The target is an acyltransferase: MIEDDVVIGPNVTLIGASHKKEDIAKYGKVVTTTKGKITVKKGSWIGAGSIILPNVTIHEGAVVGAGAVVTKDVEPYTIVAGVPARKIGVVK

The starting antibody Fv (chains numbered sequentially; H: marks heavy, L: light, and target residues have no prefix): VH: QVQLQQSGPGLVKPSGTLSLTCAVSGASDNITAFHSWVRQSPGRGLEWIGGIIGSDITFYSPSLKSRVTMSVDQPKNQFSLHLTSVTAADTAVYYCAREDDIDSYWGQGTLVTVSS VL: DIQLTQSPSSLSVSVGDRVTITCRASQAIFLVLAWYQQKPGKAPKLLLYAGSNLGSGVPSRFSGSGSGTDFTLTISSLQPEDFATYYCQHYNKVHFFGGGTKVEIK

Predicted starting complex, target first:
């Protein structure tokens, strides 16, 4: 599920999603697959080339750095980066 | 507790293939973690070999990528390393690791010697 | 490729000393930097991530600072169990380790 005001960079992979990233952004939702559900809350920003694992929620206003691999939920208004992604700061 | 147990032969002939397996126990979900291999030798220090996510998304060290493959046996909760065309320069202690956002778990290490 | 240069390569110190180890990246890595401790015969142990965040169970005498290209690890008052080798690591899509800093008893 992708909420409003989400920015998703190119080549983002949502593991287990039934649609490509660009199709999801166009329709504003994520179709749950057999691998699990990914939820992207409003106002978040997902950097180019990142990978989001199944059963992860990207909370409101969160920022995922380019190329990151997100294995756990990202708290609201936090910035994560790296492989695996780890919190590096907060959105001010 | 999450534990990683390594297995595989400690002696490999030159030009052969180094093969190691890492069994993961005590984890509730193996497909949501980053699993990796790291090696260490006196002349090279710690060297990252590569990582795997799920069963098929891999990242390999540029210096090793032509010779390395990694795989996951999901029913067995195991992941494996294969390094082909080995030479004496590949003699090292090999570690497997499992990492998420705040936790890092490592296997016990396996000394692999490349010798005739 | 990113090179991580650690300084110094070794230190001779006493219990109670303040220890500072540096790690310099060949290009900006922002805060995607970790520190590991390794004792002989053991696997590395995560000390710090994201430049300054303590890993699980890591005592508060360990601290980290820096951003961009220049990072430091500080041990405020060295304890006997802190004699070890310390490695910095950049952990993006390709991981790189520094050359290590061996902290030994004087």
């Amino acid at each position: 599920m992708i909420e409003d005001d989400v920015v998703i960079g190119p080549n983002v992979t949502l593991i287990g999603a039934s649609h490509k990233k660009e199709d999801i952004a166009k329709y504003g939702k994520v179709v749950t697959t057999t691998k699990g559900k990914i939820t992207v809350k409003k106002g978040s920003w997902i950097g180019a080339g990142s990978i989001i694992l199944p059963n992860v929620t990207i909370h409101e206003g969160a920022v995922v750095g380019a190329g990151a691999v997100v294995t756990k939920d990202v708290e609201p208004y936090t910035i994560v980066a790296g492989v695996p992604a780890r919190k590096i700061g907060v959105v001010k | 507790q999450v534990q990683l147990q390594q297995s595989g032969p400690g002696l490999v002939k030159p030009s052969g293939t180094l093969s190691l397996t890492c069994a993961v126990s005590g984890a509730s979900d193996n497909i949501t973690a980053f699993h990796s291999w790291v090696r260490q030798s006196p002349g090279r220090g710690l060297e990252w070999i590569g990582g795997i996510i799920g069963s098929d998304i891999t990242f390999y060290s540029p210096s090793l990528k032509s010779r390395v493959t990694m795989s996951v046996d999901q029913p067995k909760n195991q992941f494996s390393l294969h390094l082909t065309s080995v030479t004496a320069a590949d003699t090292a202690v090999y570690y497997c690791a499992r990492e998420d956002d705040i936790d890092s778990y490592w296997g016990q290490g396996t000394l692999v010697t490349v010798s005739s | 490729d990113i090179q991580l240069t650690q300084s110094p390569s070794s230190l001779s110190v006493s219990v109670g000393d303040r220890v500072t180890i540096t790690c310099r990246a060949s290009q900006a890595i922002f805060l995607v930097l970790a520190w590991y401790q390794q004792k002989p015969g053991k696997a590395p142990k995560l000390l710090l991530y994201a430049g300054s965040n303590l890993g699980s169970g890591v005592p508060s005498r360990f601290s980290g600072s820096g951003s961009g290209t220049d990072f430091t690890l500080t041990i405020s008052s060295l304890q006997p169990e802190d004699f070890a080798t310390y490695y910095c690591q950049h952990y993006n899509k390709v991981h790189f380790f520094g050359g290590g800093t061996k902290v030994e008893i004087k």

All structures here are predicted, and every binding outcome is computed from them rather than measured.

## Trial 1: L:L31I and L:Y91G

With L:L31I and L:Y91G, the design is predicted to bind more weakly, so the starting sequence remains the parent. L:Ile31 meets Ile88 as the leucine does. L:Gly91 keeps the backbone hydrogen bond to Val83 but loses the tyrosine's packing against Gly82 and Arg86. The missing ring is the likelier cause, although the edits are not tested separately.

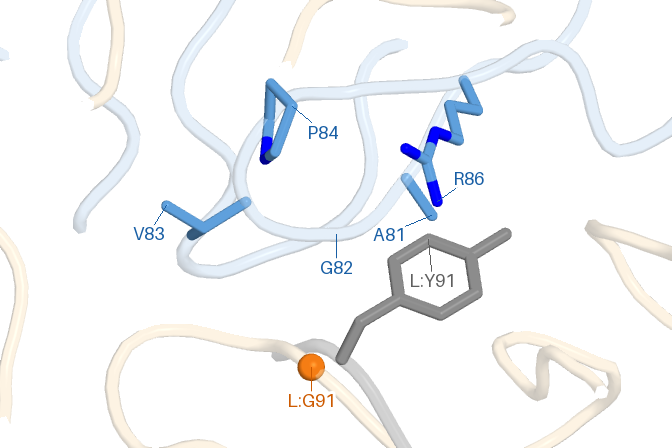
L:Y91G is shown near Gly82, Val83 and Arg86, with the old side chain gray, the new residue orange and target residues blue. Only one of the repeated predictions is pictured each time, with dashes for its possible hydrogen bonds; the discussion ignores those that don't recur across predictions.

## Trial 2: H:T32K

H:T32K raises predicted affinity and is carried forward. The threonine in CDR-H1 only grazes Leu53 and Thr71, whereas lysine lies against Leu53 and hydrogen-bonds to the backbone of Pro54 and Asn55. These contacts may help, but so may simply removing the β-branched threonine.

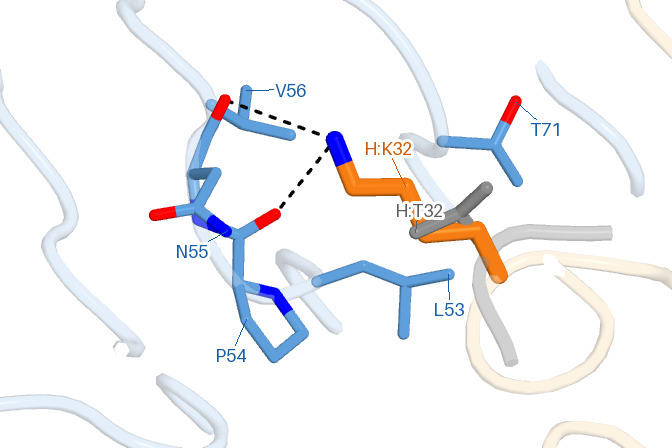
H:T32K is shown with Leu53, Pro54, Asn55 and Thr71.

## Trial 3: L:A50N

Predicted affinity is far lower with L:A50N, which is discarded. The asparagine in CDR-L2 retains alanine's contact with Ile88 and adds a hydrogen bond to the Lys87 backbone, so the contacts do not explain the loss. Possibly a larger, polar group is costly to bury beside Ile88.

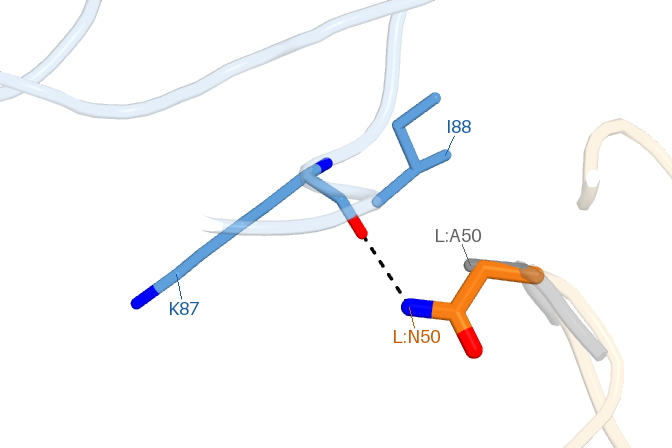
L:A50N is shown with Lys87 and Ile88.

## Trial 4: L:V32I and L:N92G

The design carrying L:V32I and L:N92G is predicted to bind more tightly and becomes the parent. In CDR-L1, isoleucine rests on Ala81 and Gly82, which valine scarcely reaches. In CDR-L3, glycine sheds the asparagine's faint contacts except that with Val83. Hydrogen bonds from H:Asp101 to Arg86 and from L:Lys93 to Gly49 disappear. Closer packing or greater backbone freedom may outweigh those losses, but neither edit can be credited alone.

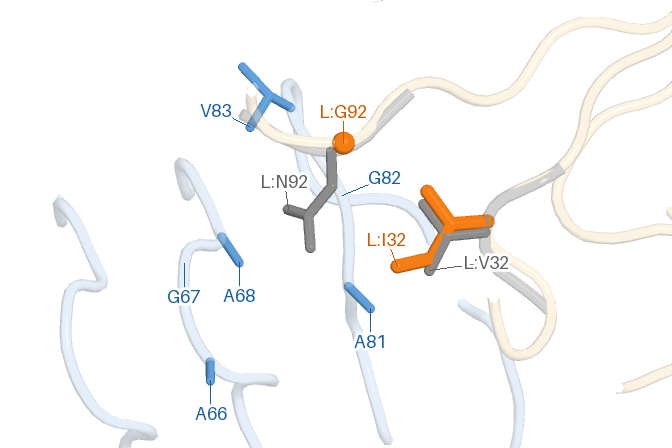
L:V32I and L:N92G are shown with Gly67, Ala81, Gly82 and Val83.

## Trial 5: L:I32F and L:Y91I

Together, L:I32F and L:Y91I lower predicted affinity sharply, and the parent stands. The parent's residues cover Ala81, Gly82 and Arg86, but the variant cannot be placed reliably on the target, so its contacts are unknown. Crowding by phenylalanine and loss of the tyrosine ring are both plausible causes.

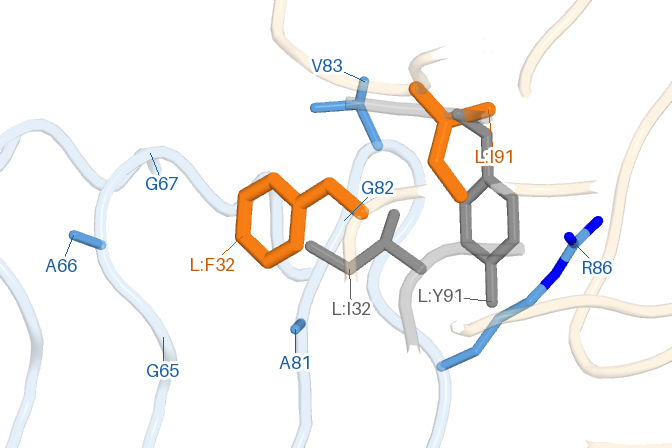
L:Y91I and L:I32F are shown with Ala81, Gly82, Val83 and Arg86.

## Trial 6: H:D101L and L:A34V

H:D101L with L:A34V is predicted to bind much more weakly, and neither is kept. In CDR-H3, leucine forms a backbone hydrogen bond to Arg86 but gives up aspartate's packing and salt bridge with Lys72. L:Val34, like alanine, only brushes Arg86. Elsewhere H:Phe59 gains Val83, while L:Ile32 loses Gly82, L:Tyr49 loses Arg86 and L:Asn53 loses its bond to Lys87. The lost charge pair and loosened light chain may both contribute.

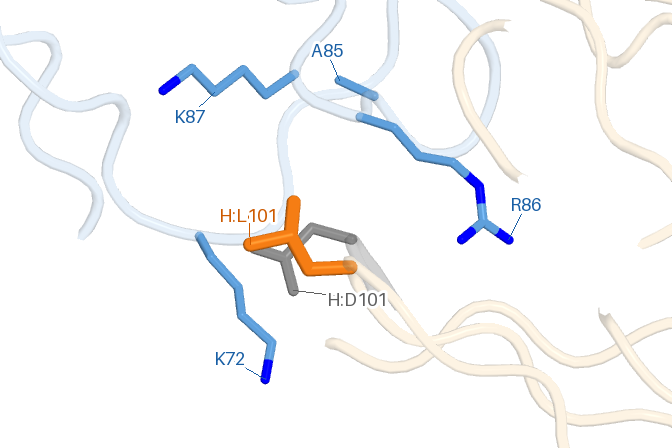
H:D101L is shown with Lys72, Arg86 and Lys87.

## Trial 7: L:K93Q

L:K93Q leaves predicted affinity about the same and is not adopted. Both residues sit against Gly67, and glutamine adds a hydrogen bond to its backbone. The positive charge at this CDR-L3 position appears dispensable.

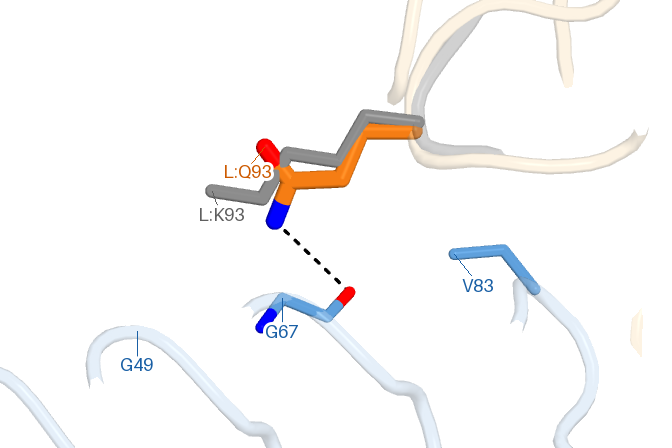
L:K93Q is shown with Gly49, Gly67 and Val83.

## Trial 8: H:D100V and H:D101L

After H:D100V and H:D101L, predicted affinity is far lower, so the parent is retained. Both aspartates form salt bridges with Lys72, and both bridges vanish. Valine hardly reaches the lysine, although leucine lies against it and takes over the backbone hydrogen bond to Arg86. L:Asn53 again loses its bond to Lys87. Taken with trial 6, this suggests that nonpolar contact cannot replace a negative charge beside Lys72.

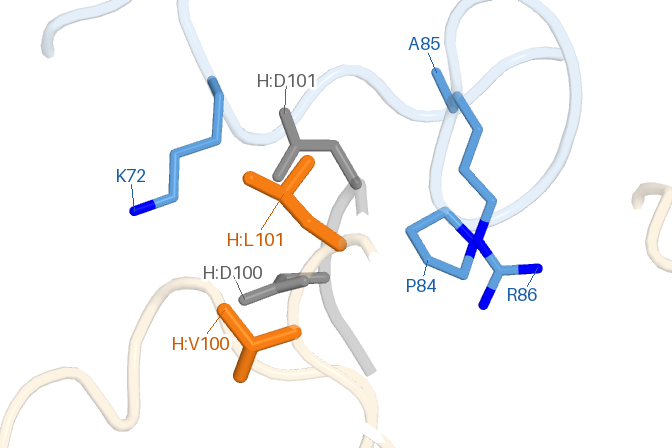
H:D100V and H:D101L are shown with Lys72, Pro84 and Arg86.

## Trial 9: H:F34L and L:L31K

The pair H:F34L and L:L31K makes little difference to predicted binding and is set aside. H:Leu34 keeps the phenylalanine's contact with Pro84 but loses Val83, which H:Phe59 picks up, perhaps in compensation. L:Lys31 meets Ile88 as leucine does, presumably through its hydrocarbon stem.

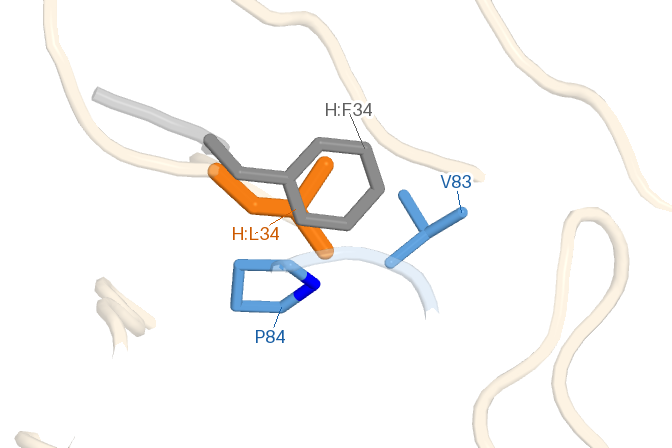
H:F34L is shown with Val83 and Pro84.

## Trial 10: H:I57V and L:K93R

With H:I57V and L:K93R, predicted affinity is essentially unchanged, and the parent stays. Shortening H:Ile57 in CDR-H2 leaves only a glancing contact with Ile15. Arginine preserves the packing on Gly67 and adds a hydrogen bond to the Gly49 backbone. The effects may cancel, or both may be small.

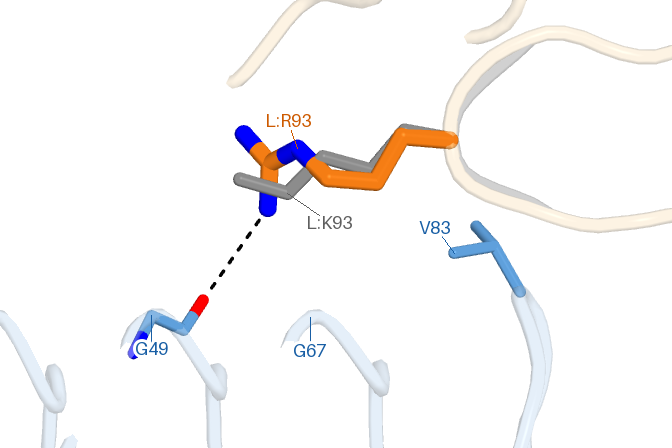
L:K93R is shown with Gly49, Gly67 and Val83.

## Trial 11: H:K32R

The H:K32R variant is predicted to bind about as tightly as the parent, which keeps its lysine. Arginine lies against Leu53 and Pro54 and hydrogen-bonds to the backbone of Thr71 instead of Pro54. The two long, basic side chains seem interchangeable here.

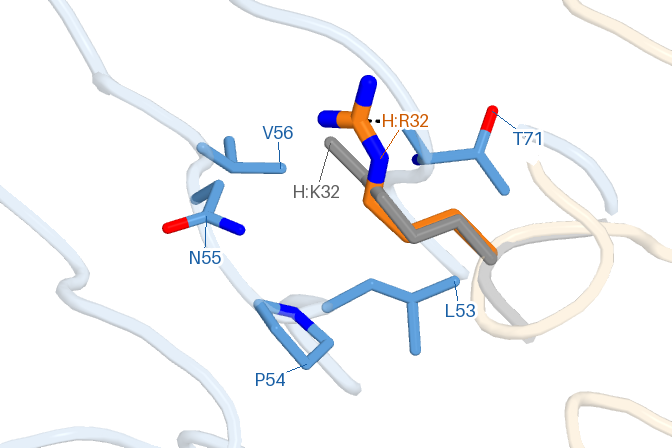
H:K32R is shown with Leu53, Pro54 and Thr71.

## Trial 12: L:I32K

Predicted affinity holds steady with L:I32K, which is not carried forward. Lysine covers Ala81 and Gly82 just as isoleucine does, while the backbone hydrogen bond to Arg86 shifts from H:Asp100 to H:Asp101. Reaching these small target residues probably matters more than charge.

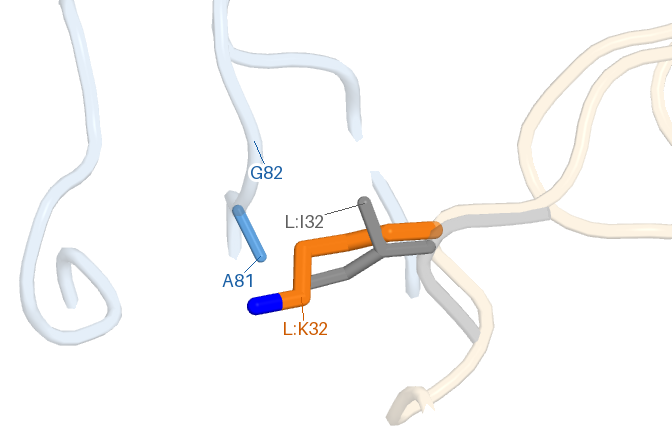
L:I32K is shown with Ala81 and Gly82.

## Trial 13: H:K32S

H:K32S has no clear effect on predicted affinity, and lysine remains. Serine only skims Leu53, Pro54 and Thr71, losing the lysine's packing and hydrogen bond, and H:Asp101 loses its salt bridge with Lys72. The contacts do not explain this tolerance, which suggests that the gain in trial 2 owes something to removing threonine.

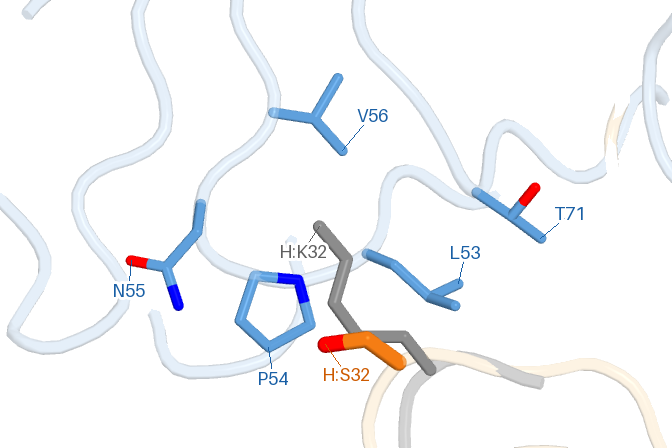
H:K32S is shown with Leu53, Pro54 and Thr71.

## Trial 14: L:I32L

L:I32L roughly matches the parent in predicted affinity and is not kept. Leucine preserves the packing on Ala81 and Gly82, H:Ile31 gains contact with Pro54, and the Arg86 hydrogen bond again moves to H:Asp101. The exact branching of this side chain appears unimportant.

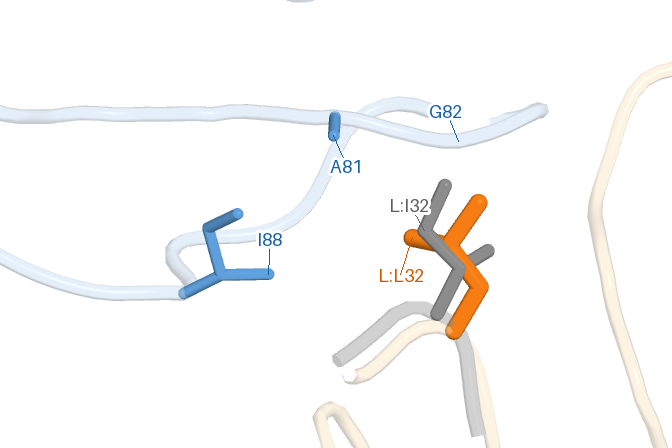
L:I32L is shown with Ala81, Gly82 and Ile88.

## Trial 15: H:I102M

With H:I102M, predicted binding is much the same, and the parent is unchanged. The isoleucine in CDR-H3 has only marginal contact with Arg86, and methionine makes no consistent contact with the target, so there is probably little to lose.

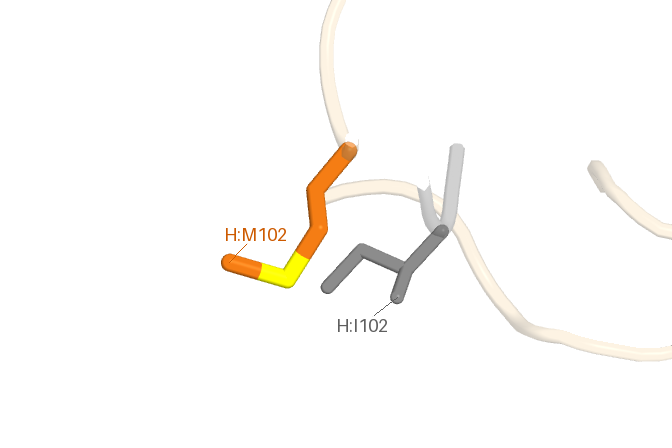
H:I102M is shown with no target residue close enough to draw.

## Trial 16: H:G54Y

The H:G54Y variant is predicted to bind more tightly and becomes the parent. Glycine at this CDR-H2 position has no lasting contact with the target, whereas tyrosine packs against Ile15, Leu53 and Pro54. H:Ile57 gives up Ile15, and H:Phe59 gains Val83. The broad ring probably helps by covering a nonpolar patch that glycine cannot reach.

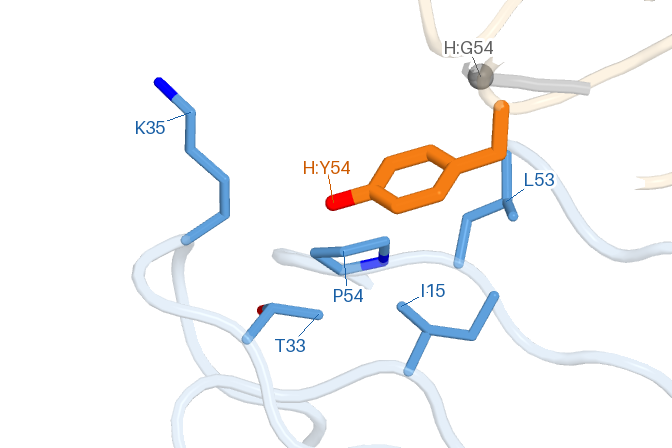
H:G54Y is shown with Ile15, Leu53 and Pro54.

## Trial 17: L:L31R

L:L31R leaves predicted affinity near the parent's and is not adopted. Arginine rests on Ile88, as leucine, isoleucine and lysine do at this CDR-L1 position. A stretch of hydrocarbon seems sufficient, even with a charged tip.

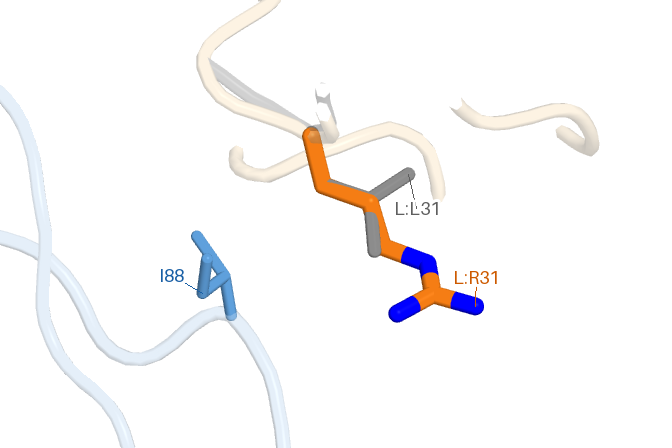
L:L31R is shown with Ile88.

## The final design

The best design comes from trial 16 and carries H:T32K, H:G54Y, L:V32I and L:N92G. It is predicted to bind far more tightly than the start, and its interface is modelled with confidence.

Its sequence is: VH: QVQLQQSGPGLVKPSGTLSLTCAVSGASDNIKAFHSWVRQSPGRGLEWIGGIIYSDITFYSPSLKSRVTMSVDQPKNQFSLHLTSVTAADTAVYYCAREDDIDSYWGQGTLVTVSS VL: DIQLTQSPSSLSVSVGDRVTITCRASQAIFLILAWYQQKPGKAPKLLLYAGSNLGSGVPSRFSGSGSGTDFTLTISSLQPEDFATYYCQHYGKVHFFGGGTKVEIK

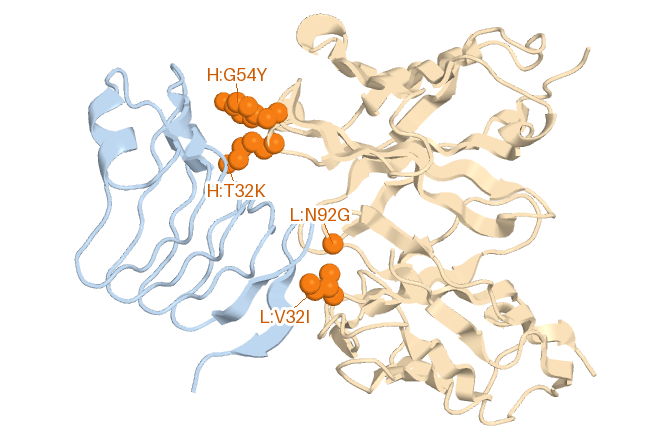
The final complex is shown with the target pale blue, the binder pale orange and side chains that differ from the start as orange spheres.

## What the predictions favor

The predictions favor covering the target's nonpolar surface. H:Tyr54 spans Ile15, Leu53 and Pro54, alongside H:Ile53 on Leu53 and Val69, while H:Phe34 and H:Phe59 meet Val83. They also favor acidic residues at H:100 and H:101 facing Lys72, and tyrosine at L:91 against Gly82 and Arg86, although both preferences are inferred from paired edits.

At L:32, isoleucine, leucine and lysine all reach Ala81 and Gly82 and serve about equally, in designs with glycine at L:92. H:32 accepts lysine, arginine or serine in place of the less favorable threonine, and L:31 and L:93 also tolerate change.

The changes to avoid are those that accompany lower predicted affinity: making the CDR-H3 aspartates hydrophobic, removing the L:Tyr91 ring, and replacing the small L:Ala50 beside Ile88 with asparagine, despite the hydrogen bond it adds.